Side-chain swaps in a nanobody designed against a ComF family protein

The target is a bacterial ComF family protein: MNLIKTLLDLIFPLECRICKKTLAAGNLTYICPECFTRIRFIKEPYCLKCGRPLRPFENRVCKNCQKEKRFFKKICSVGLYQGVMREAILLLKYQKVKALISPLGKLLLKYCQENLKMNDFDLVLPVPLYRSKRREREFNQAEVFARMIAEHYSLPLFQKNLLRIRDTRTMSGLNPEERRRNVKDAFLVKRKEEVKNRRILLIDDICTTGATVDECCKVLLTAGAKEVTILTLARTS

The starting nanobody, numbered sequentially like the target, is: QVQLVETGGGLVQPGGSLRLSCTASGFTSGFYFATWYRQAPGKQRELVAVISDVLDYINYTDSVRGRFTISRDNTKNMVYLQMNSLKPEDTAVYYCNVDNTDSWGQGTQVTVSS

Backbone model:
């Protein structure tokens, strides 16, 4: 129909951020359906504490959670940290492909709507980044997702309260004990009154061993929080 | 465990219509997308249709586009496939799936014959 519009589509195509396939005009999710259907979502059975997928004959609480003392009430995760989910998170986190905020945020909101009783929460918080003078304004996707959830459900989100006070950026290659040591004493609650007696939903992008979120929960509970539930986009199996 | 139950199949003449239903249960979480597949005798299972409310997306394999309509009832965890203008080539056992789970139902037989 319009030659000029057709030529503009050839010059400035909308692409899937995962596979680079051309997307239909007006696509607002930036992930093509073929990539989206390859995401591995977590379904029952999964561990009642940490959310790790379980085999049919396993106990409802996985072996690690039976052995380890956990401060969080439970961890909920949308999908497995593999394939398309992993790539999407890495693109957002390290290459700052912010178009992916929309489809990933929609996954979290759908999870909340279908799997959580949002009336059970009084406060939403993100897992914080370490902030230095050189990295004061660094993008924190957990904060963006936490804000989306808080705004959708009209829940408070208090900025600059749960802080990461030590640079603990690398968890890669660490075993569970090393991960716990890496995050020990890395977090602080600046204003205890904001979390006292609150039922908190804590937001992060990825859960592996749960060490980071458990340390956050320890600090929040010590500051007087009533309970802390974790929601992540992905977790390892 | 996810359980999938397909119903609505049957014998119809060419040009006829059928409406397939899929009930998904065995989980408390919702699902992010649903699919219909079909398997004709001696052939591999093939994708027929996909629906995702999260992406506002519906797609069909070329051979059924314009004749089949996938839909979903969010309140009942139900997925439907309206099949119009049926052809003998549509004869197969039809299966639904949600979120590419490894669980499969028994399927529902659709036979298009005079």
């Amino acid at each position: 129909m319009n030659l000029i519009k057709t030529l503009l589509d050839l010059i400035f195509p909308l692409e899937c951020r995962i596979c680079k396939k051309t997307l239909a005009a007006g696509n607002l999710t930036y992930i093509c359906p073929e990539c989206f259907t390859r995401i591995r979502f977590i379904k029952e059975p999964y561990c009642l504490k940490c959310g790790r997928p379980l085999r049919p004959f396993e106990n409802r609480v996985c072996k690690n959670c039976q052995k380890e003392k956990r401060f969080f009430k439970k961890i909920c995760s949308v999908g497995l940290y593999q394939g398309v989910m992993r790539e999407a998170i890495l693109l957002l986190k390290y290459q700052k492909v912010k178009a992916l905020i929309s489809p990933l945020g929609k996954l979290l909101l759908k999870y909340c709507q279908e799997n959580l009783k949002m009336n059970d929460f009084d406060l939403v918080l993100p897992v914080p980044l370490y902030r230095s003078k050189r990295r004061e304004r660094e993008f924190n996707q957990a904060e963006v997702f936490a804000r989306m959830i808080a705004e959708h459900y009209s829940l408070p989100l208090f900025q600059k309260n749960l802080l990461r006070i030590r640079d603990t950026r690398t968890m890669s290659g660490l075993n569970p004990e090393e991960r716990r040591r890496n995050v020990k004493d890395a977090f602080l609650v600046k204003r205890k009154e904001e979390v006292k007696n609150r039922r908190i939903l804590l937001i992060d992008d990825i859960c592996t061993t749960g060490a980071t979120v458990d340390e956050c929960c320890k600090v929040l509970l010590t500051a007087g929080a009533k309970e802390v539930t974790i929601l992540t986009l992905a977790r390892t199996s | 465990q996810v359980q999938l139950v397909e119903t609505g199949g049957g014998l119809v003449q060419p040009g006829g219509s059928l409406r397939l239903s899929c009930t998904a249960s065995g989980f408390t979480s919702g699902f992010y997308f649903a699919t219909w597949y079909r398997q004709a005798p001696g052939k591999q299972r093939e994708l027929v249709a996909v629906i995702s409310d999260v992406l506002d997306y519906i797609n069909y394999t070329d051979s059924v586009r314009g004749r089949f309509t996938i839909s979903r009832d969010n309140t009942k965890n139900m997925v439907y496939l309206q099949m119009n203008s049926l052809k003998p080539e549509d004869t197969a056992v039809y299966y639904c799936n949600v979120d590419n789970t490894d669980s499969w139902g028994q399927g529902t037989q659709v036979t298009v014959s005079s």

All structures and binding outcomes described here are computed predictions, not measurements.

1. L55D/D99L gives a far poorer predicted binder than the starting nanobody, which remains the parent sequence. In the parent, L55 of CDR2 rests against target T29 and F36, while D99 of CDR3 lies against target F41 and forms a salt bridge with K43. The variant cannot be placed reliably on the target. Putting a charge in a hydrophobic contact and removing one from an ion pair could each be responsible.

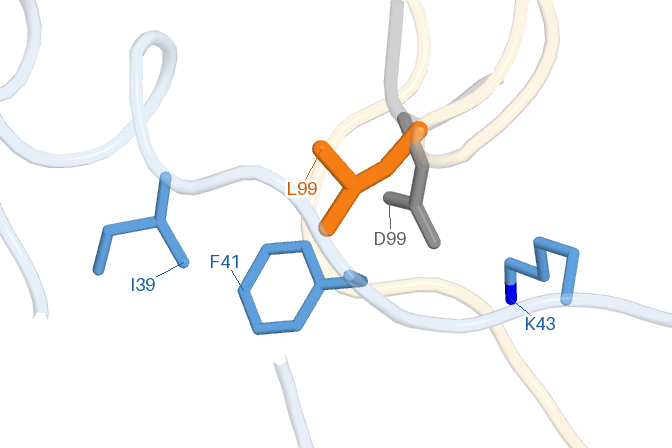
D99L near target I39, F41 and K43, with the variant overlaid on the parent's pose and, as in all close-ups, the old side chain gray, the new one orange and target residues blue. Only one of the repeated predictions is pictured each time, with dashes for its possible hydrogen bonds; a bond that most other predictions lack is treated as absent in the text.

2. With N59F/N100G, the modelled interface improves. In CDR2, N59 has no stable partner, whereas F59 lies against target P33, a natural match for an aromatic ring. In CDR3, N100 only grazes target T37 and R40, but G100 makes a backbone hydrogen bond to R40. Binder T35 and V50 also meet target T37, and binder F27 reaches K43. Either swap may contribute, and both enter the parent sequence.

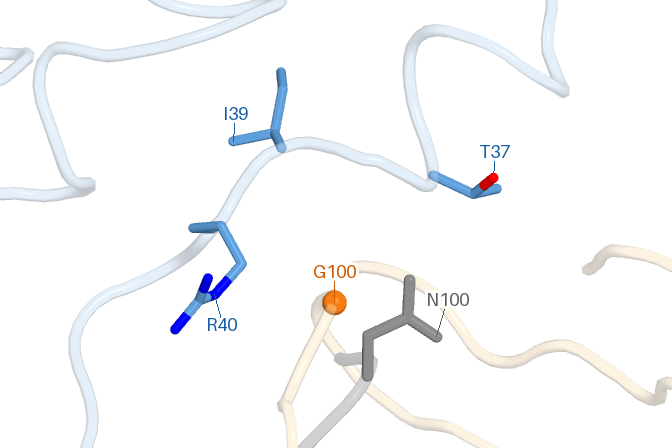
N100G beside target T37, I39 and R40.

3. L55R makes the modelled interface deteriorate sharply and is discarded. The parent's leucine contacts target F36, P103 and K106. Arginine keeps the first two and hydrogen-bonds to the target's I31 backbone, but loses K106. A long, positive side chain probably fits poorly in a largely hydrophobic site bordered by lysine. Further away, binder V2 and F27 leave target K43, and binder T28 loses its backbone hydrogen bond to E44.

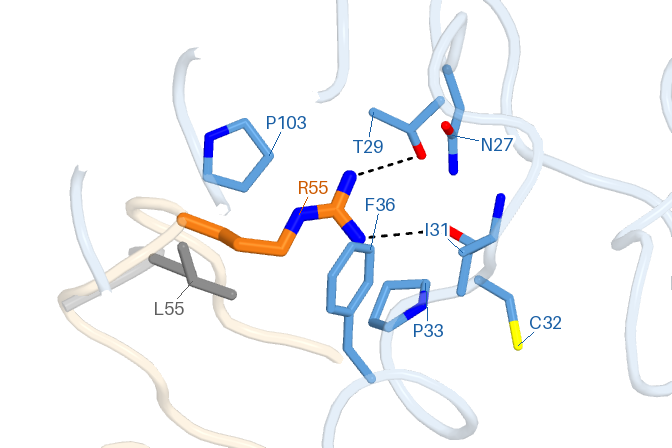
L55R among target T29, I31, F36 and P103.

4. Y57W/D99Y is a much poorer predicted binder, so the parent stands. In CDR2, W57 retains the tyrosine's contact with target P33 while adding F36 and a hydrogen bond to T29. Y99 still touches target K43, but lacks the aspartate's salt bridge, its packing against F41 and its backbone hydrogen bond to that residue. The losses at 99 look the likelier cause, although the swaps are not separated.

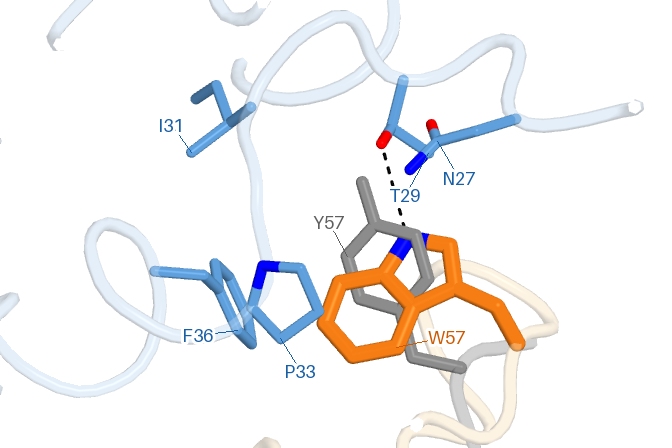
Y57W with target T29, P33 and F36.

5. The modelled interface deteriorates greatly with F31Y/D99I, and neither swap is kept. Position 31 of CDR1 only skims target K110 with either ring, and its faint contact with K43 disappears. I99 makes no lasting contact, giving up all of the aspartate's interactions with target F41 and K43. This again suggests that a hydrophobic side chain cannot replace the carboxylate.

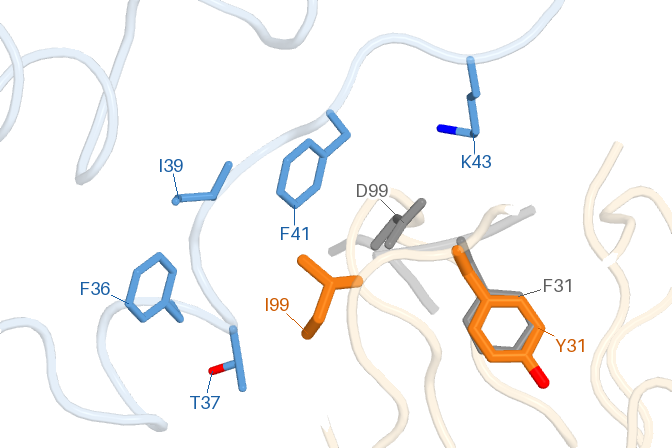
D99I and F31Y, with target F36, F41 and K43.

6. F27A/Y57F leaves predicted binding essentially unchanged, and the parent is retained. Trimming F27 in CDR1 removes its contact with target K43, while F57 extends from target P33 onto F36 and T37. The effects may cancel, or both may be small. Binder V2 also leaves K43 and binder T28 loses both hydrogen bonds to E44, so these losses need not imply a poorer design.

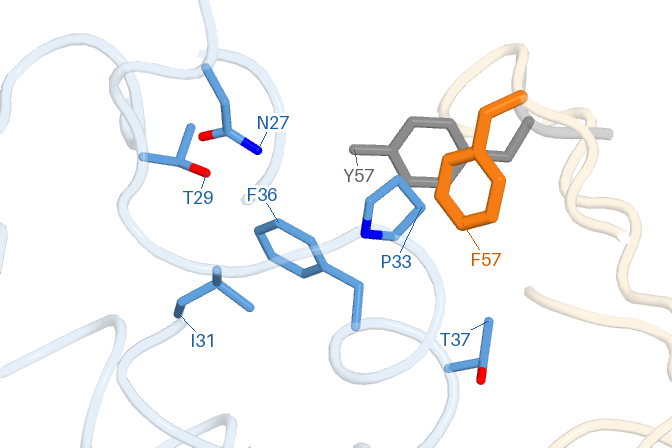
Y57F against target P33, F36 and T37.

7. D53E/G100Y is neither a better nor a poorer predicted binder, and is not adopted. D53 in CDR2 only brushes target K110, and glutamate finds no regular partner. Y100 preserves the backbone hydrogen bond to target R40 and adds packing against R38 and R40. That bond evidently does not require glycine, and the extra surface brings no net gain in this pairing.

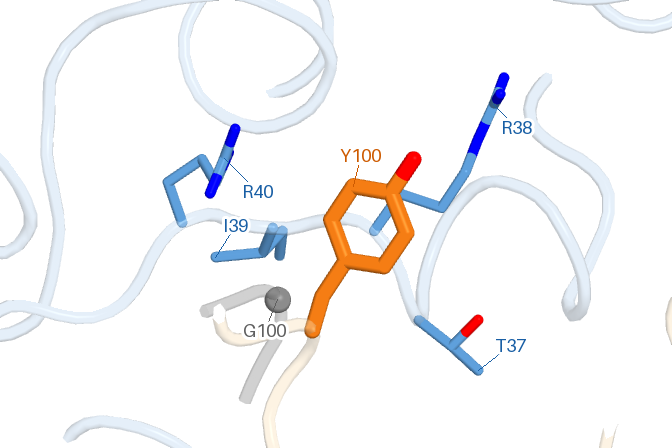
G100Y alongside target R38 and R40.

8. G26N/V54I yields a poorer predicted binder and is dropped. G26 in CDR1 sits at the fringe of target E44, which asparagine does not engage. In CDR2, I54 meets target K106 and K110 just as valine does. Binder D99 loses its backbone hydrogen bond to target F41, and binder T28 its backbone bond to E44. Replacing a flexible glycine may disturb the loop, but the local contacts explain little.

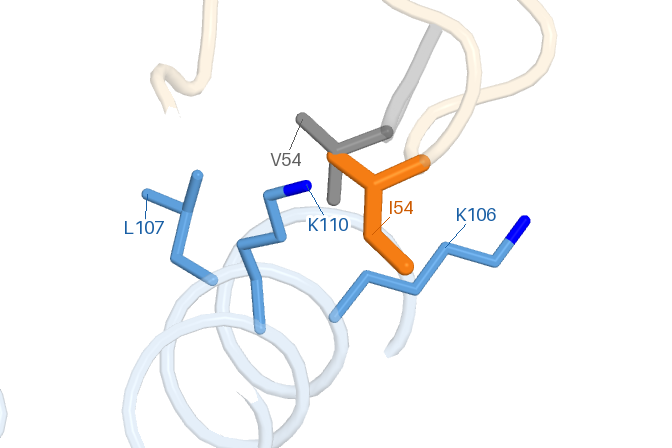
V54I next to target K106, L107 and K110.

9. The modelled interface also deteriorates under G26T/V54T, leaving the parent in place. T26 has no consistent contact, and nearby binder T28 loses both hydrogen bonds to target E44. T54 keeps target K106 and K110 and adds L107. The lost glycine is shared with the previous variant and may be the cause, though a hydroxyl against nonpolar surface could also be costly.

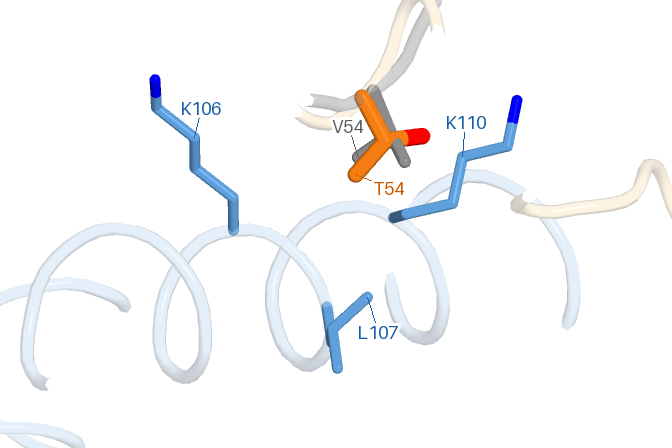
V54T facing target K106, L107 and K110.

10. Y32D/D53F is a far poorer predicted binder and is rejected. The parent's Y32, in CDR1, nestles among target F41, V78, L107 and K110 and hydrogen-bonds to the L107 backbone, whereas D53 hardly reaches K110. No dependable pose emerges for the variant. Exchanging a well-enclosed ring for a short, charged side chain is the more plausible cause.

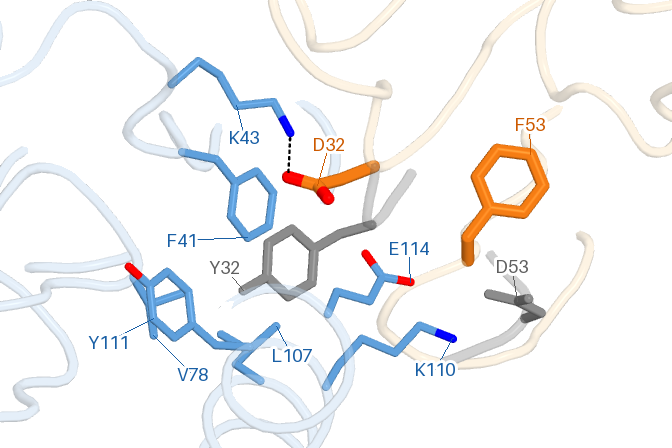
Y32D and D53F, with target F41, V78, L107 and K110.

11. Y57H alone improves the modelled interface and joins the parent sequence. Histidine keeps the tyrosine's contact with target P33 and adds hydrogen bonds to T29 and the I31 backbone. Binder V54 also gains contact with target F36. The smaller ring, with its two nitrogens, appears well suited to reaching the polar groups of this target loop while still covering the proline.

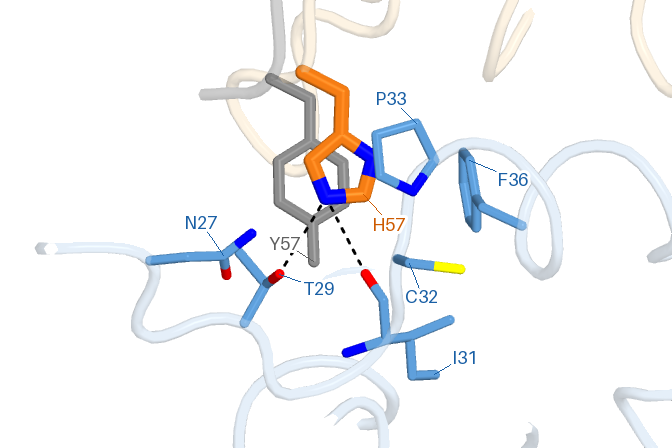
Y57H near target T29, I31 and P33.

12. S29Q/Y32L produces a much poorer predicted binder, with no trustworthy pose, and is not carried forward. In the parent, S29 of CDR1 hydrogen-bonds to target N115, and Y32 occupies the pocket around L107. Leucine is hydrophobic but lacks tyrosine's reach, flat ring and hydroxyl. Hydrophobicity alone may therefore be insufficient here, although the longer side chain at 29 could share the blame.

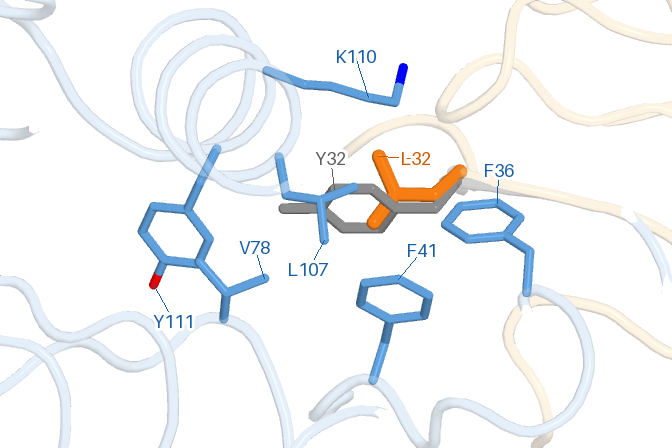
Y32L among target F36, F41, V78, L107 and K110, with the variant overlaid on the parent's pose.

13. With G26R/D99S the modelled interface deteriorates, and the parent is kept. R26 forms no stable contact, even with acidic target E44 close to the original glycine. S99 only grazes target F41 and K43, so the salt bridge and backbone hydrogen bond are gone. A new backbone bond from binder F31 to target E114 apparently fails to compensate.

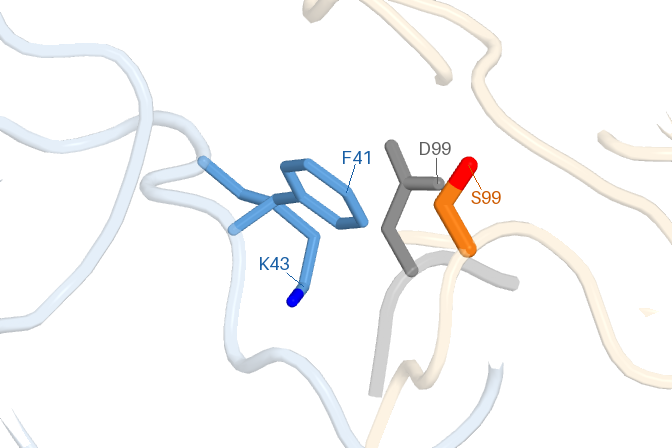
D99S beside target F41 and K43.

14. G30A/H57Y is a poorer predicted binder and is set aside. G30 in CDR1 makes backbone hydrogen bonds to target K43 and E114, whereas alanine merely leans against E114. Restoring Y57 retains target P33 but forfeits the hydrogen bonds to T29 and I31. Since this reverses the favorable swap of variant 11, the cost of alanine itself is uncertain.

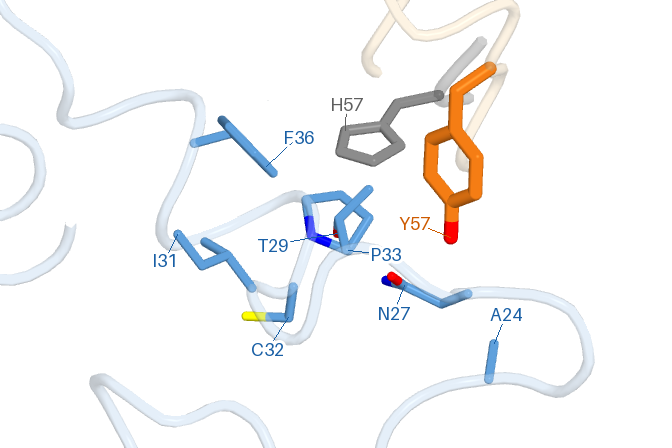
H57Y with target T29, I31 and P33.

15. S29D/L55F causes a large deterioration in the modelled interface, so the parent is unchanged. D29 loses serine's hydrogen bond to target N115 and only brushes that residue and K43. F55 keeps target F36 and P103 but gives up leucine's contacts with T29 and K106. The rigid ring may fit less well than a branched chain, but neither swap is isolated.

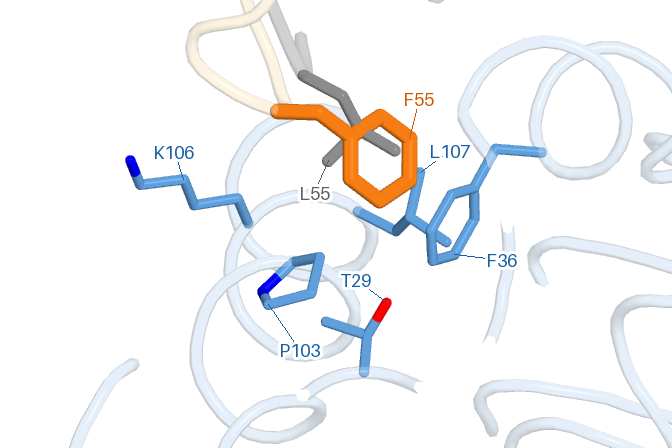
L55F among target T29, F36, P103 and K106.

16. F33N/V54I is a better predicted binder and becomes the parent sequence. F33 in CDR1 lies against target F36, T37 and F41; asparagine keeps only F36 but hydrogen-bonds to its backbone. I54 holds target K106 and K110 while losing valine's contacts with F36 and L107. Elsewhere, binder L47 reaches target E34 and binder V50 reaches P33, while binder L55 leaves K106 and binder H57 loses its bond to I31. The new hydrogen bond may matter more than the lost packing, though V54I's appearance in the poorer variant 8 does not rule out a contribution here.

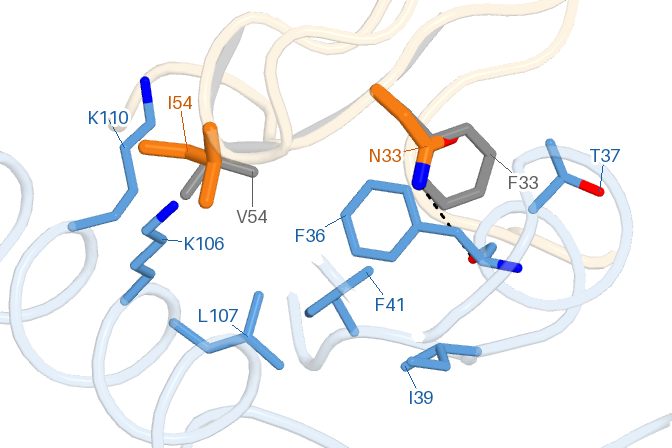
F33N and V54I, with target F36, T37, F41, K106 and K110.

The best design carries F33N/V54I/Y57H/N59F/N100G and is a far better predicted binder than the start, with a confidently modelled interface. Its sequence is: QVQLVETGGGLVQPGGSLRLSCTASGFTSGFYNATWYRQAPGKQRELVAVISDILDHIFYTDSVRGRFTISRDNTKNMVYLQMNSLKPEDTAVYYCNVDGTDSWGQGTQVTVSS

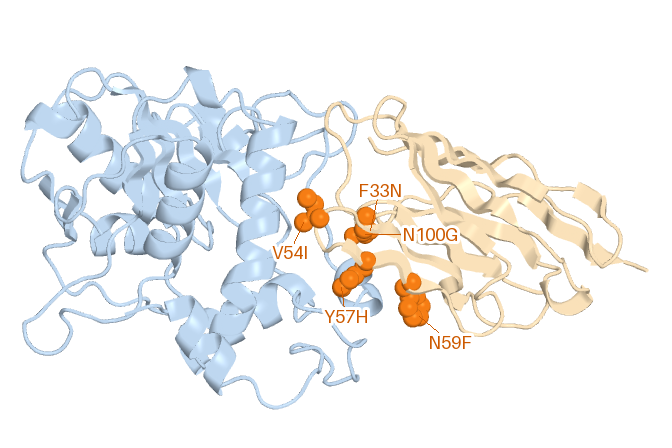
The final complex, with the target pale blue, the nanobody pale orange and side chains that differ from the start shown as orange spheres.

The predictions favor three main supports on the binder: tyrosine at 32 in the pocket of target F36, F41, V78, L107 and K110; leucine at 55 against target F36 and P103; and aspartate at 99, paired with target K43 beside F41. Around target P33, they favor a small hydrogen-bonding ring, histidine, at binder 57. Phenylalanine at 59, asparagine at 33, isoleucine at 54 and glycine at 100 belong to the best design, but each arrives with a second swap. Small residues appear safest at binder 26, 29 and 30, where CDR1 runs past target K43, E44, E114 and N115.

The predictions argue against charge or an aromatic ring at binder 55, losing the ring at 32, removing the negative charge at 99, and replacing glycine at 26. Of these cautions, only arginine at 55 is tested alone. Added contact does not by itself ensure better predicted binding, and this target seems to reward side chains whose size and polarity match each site.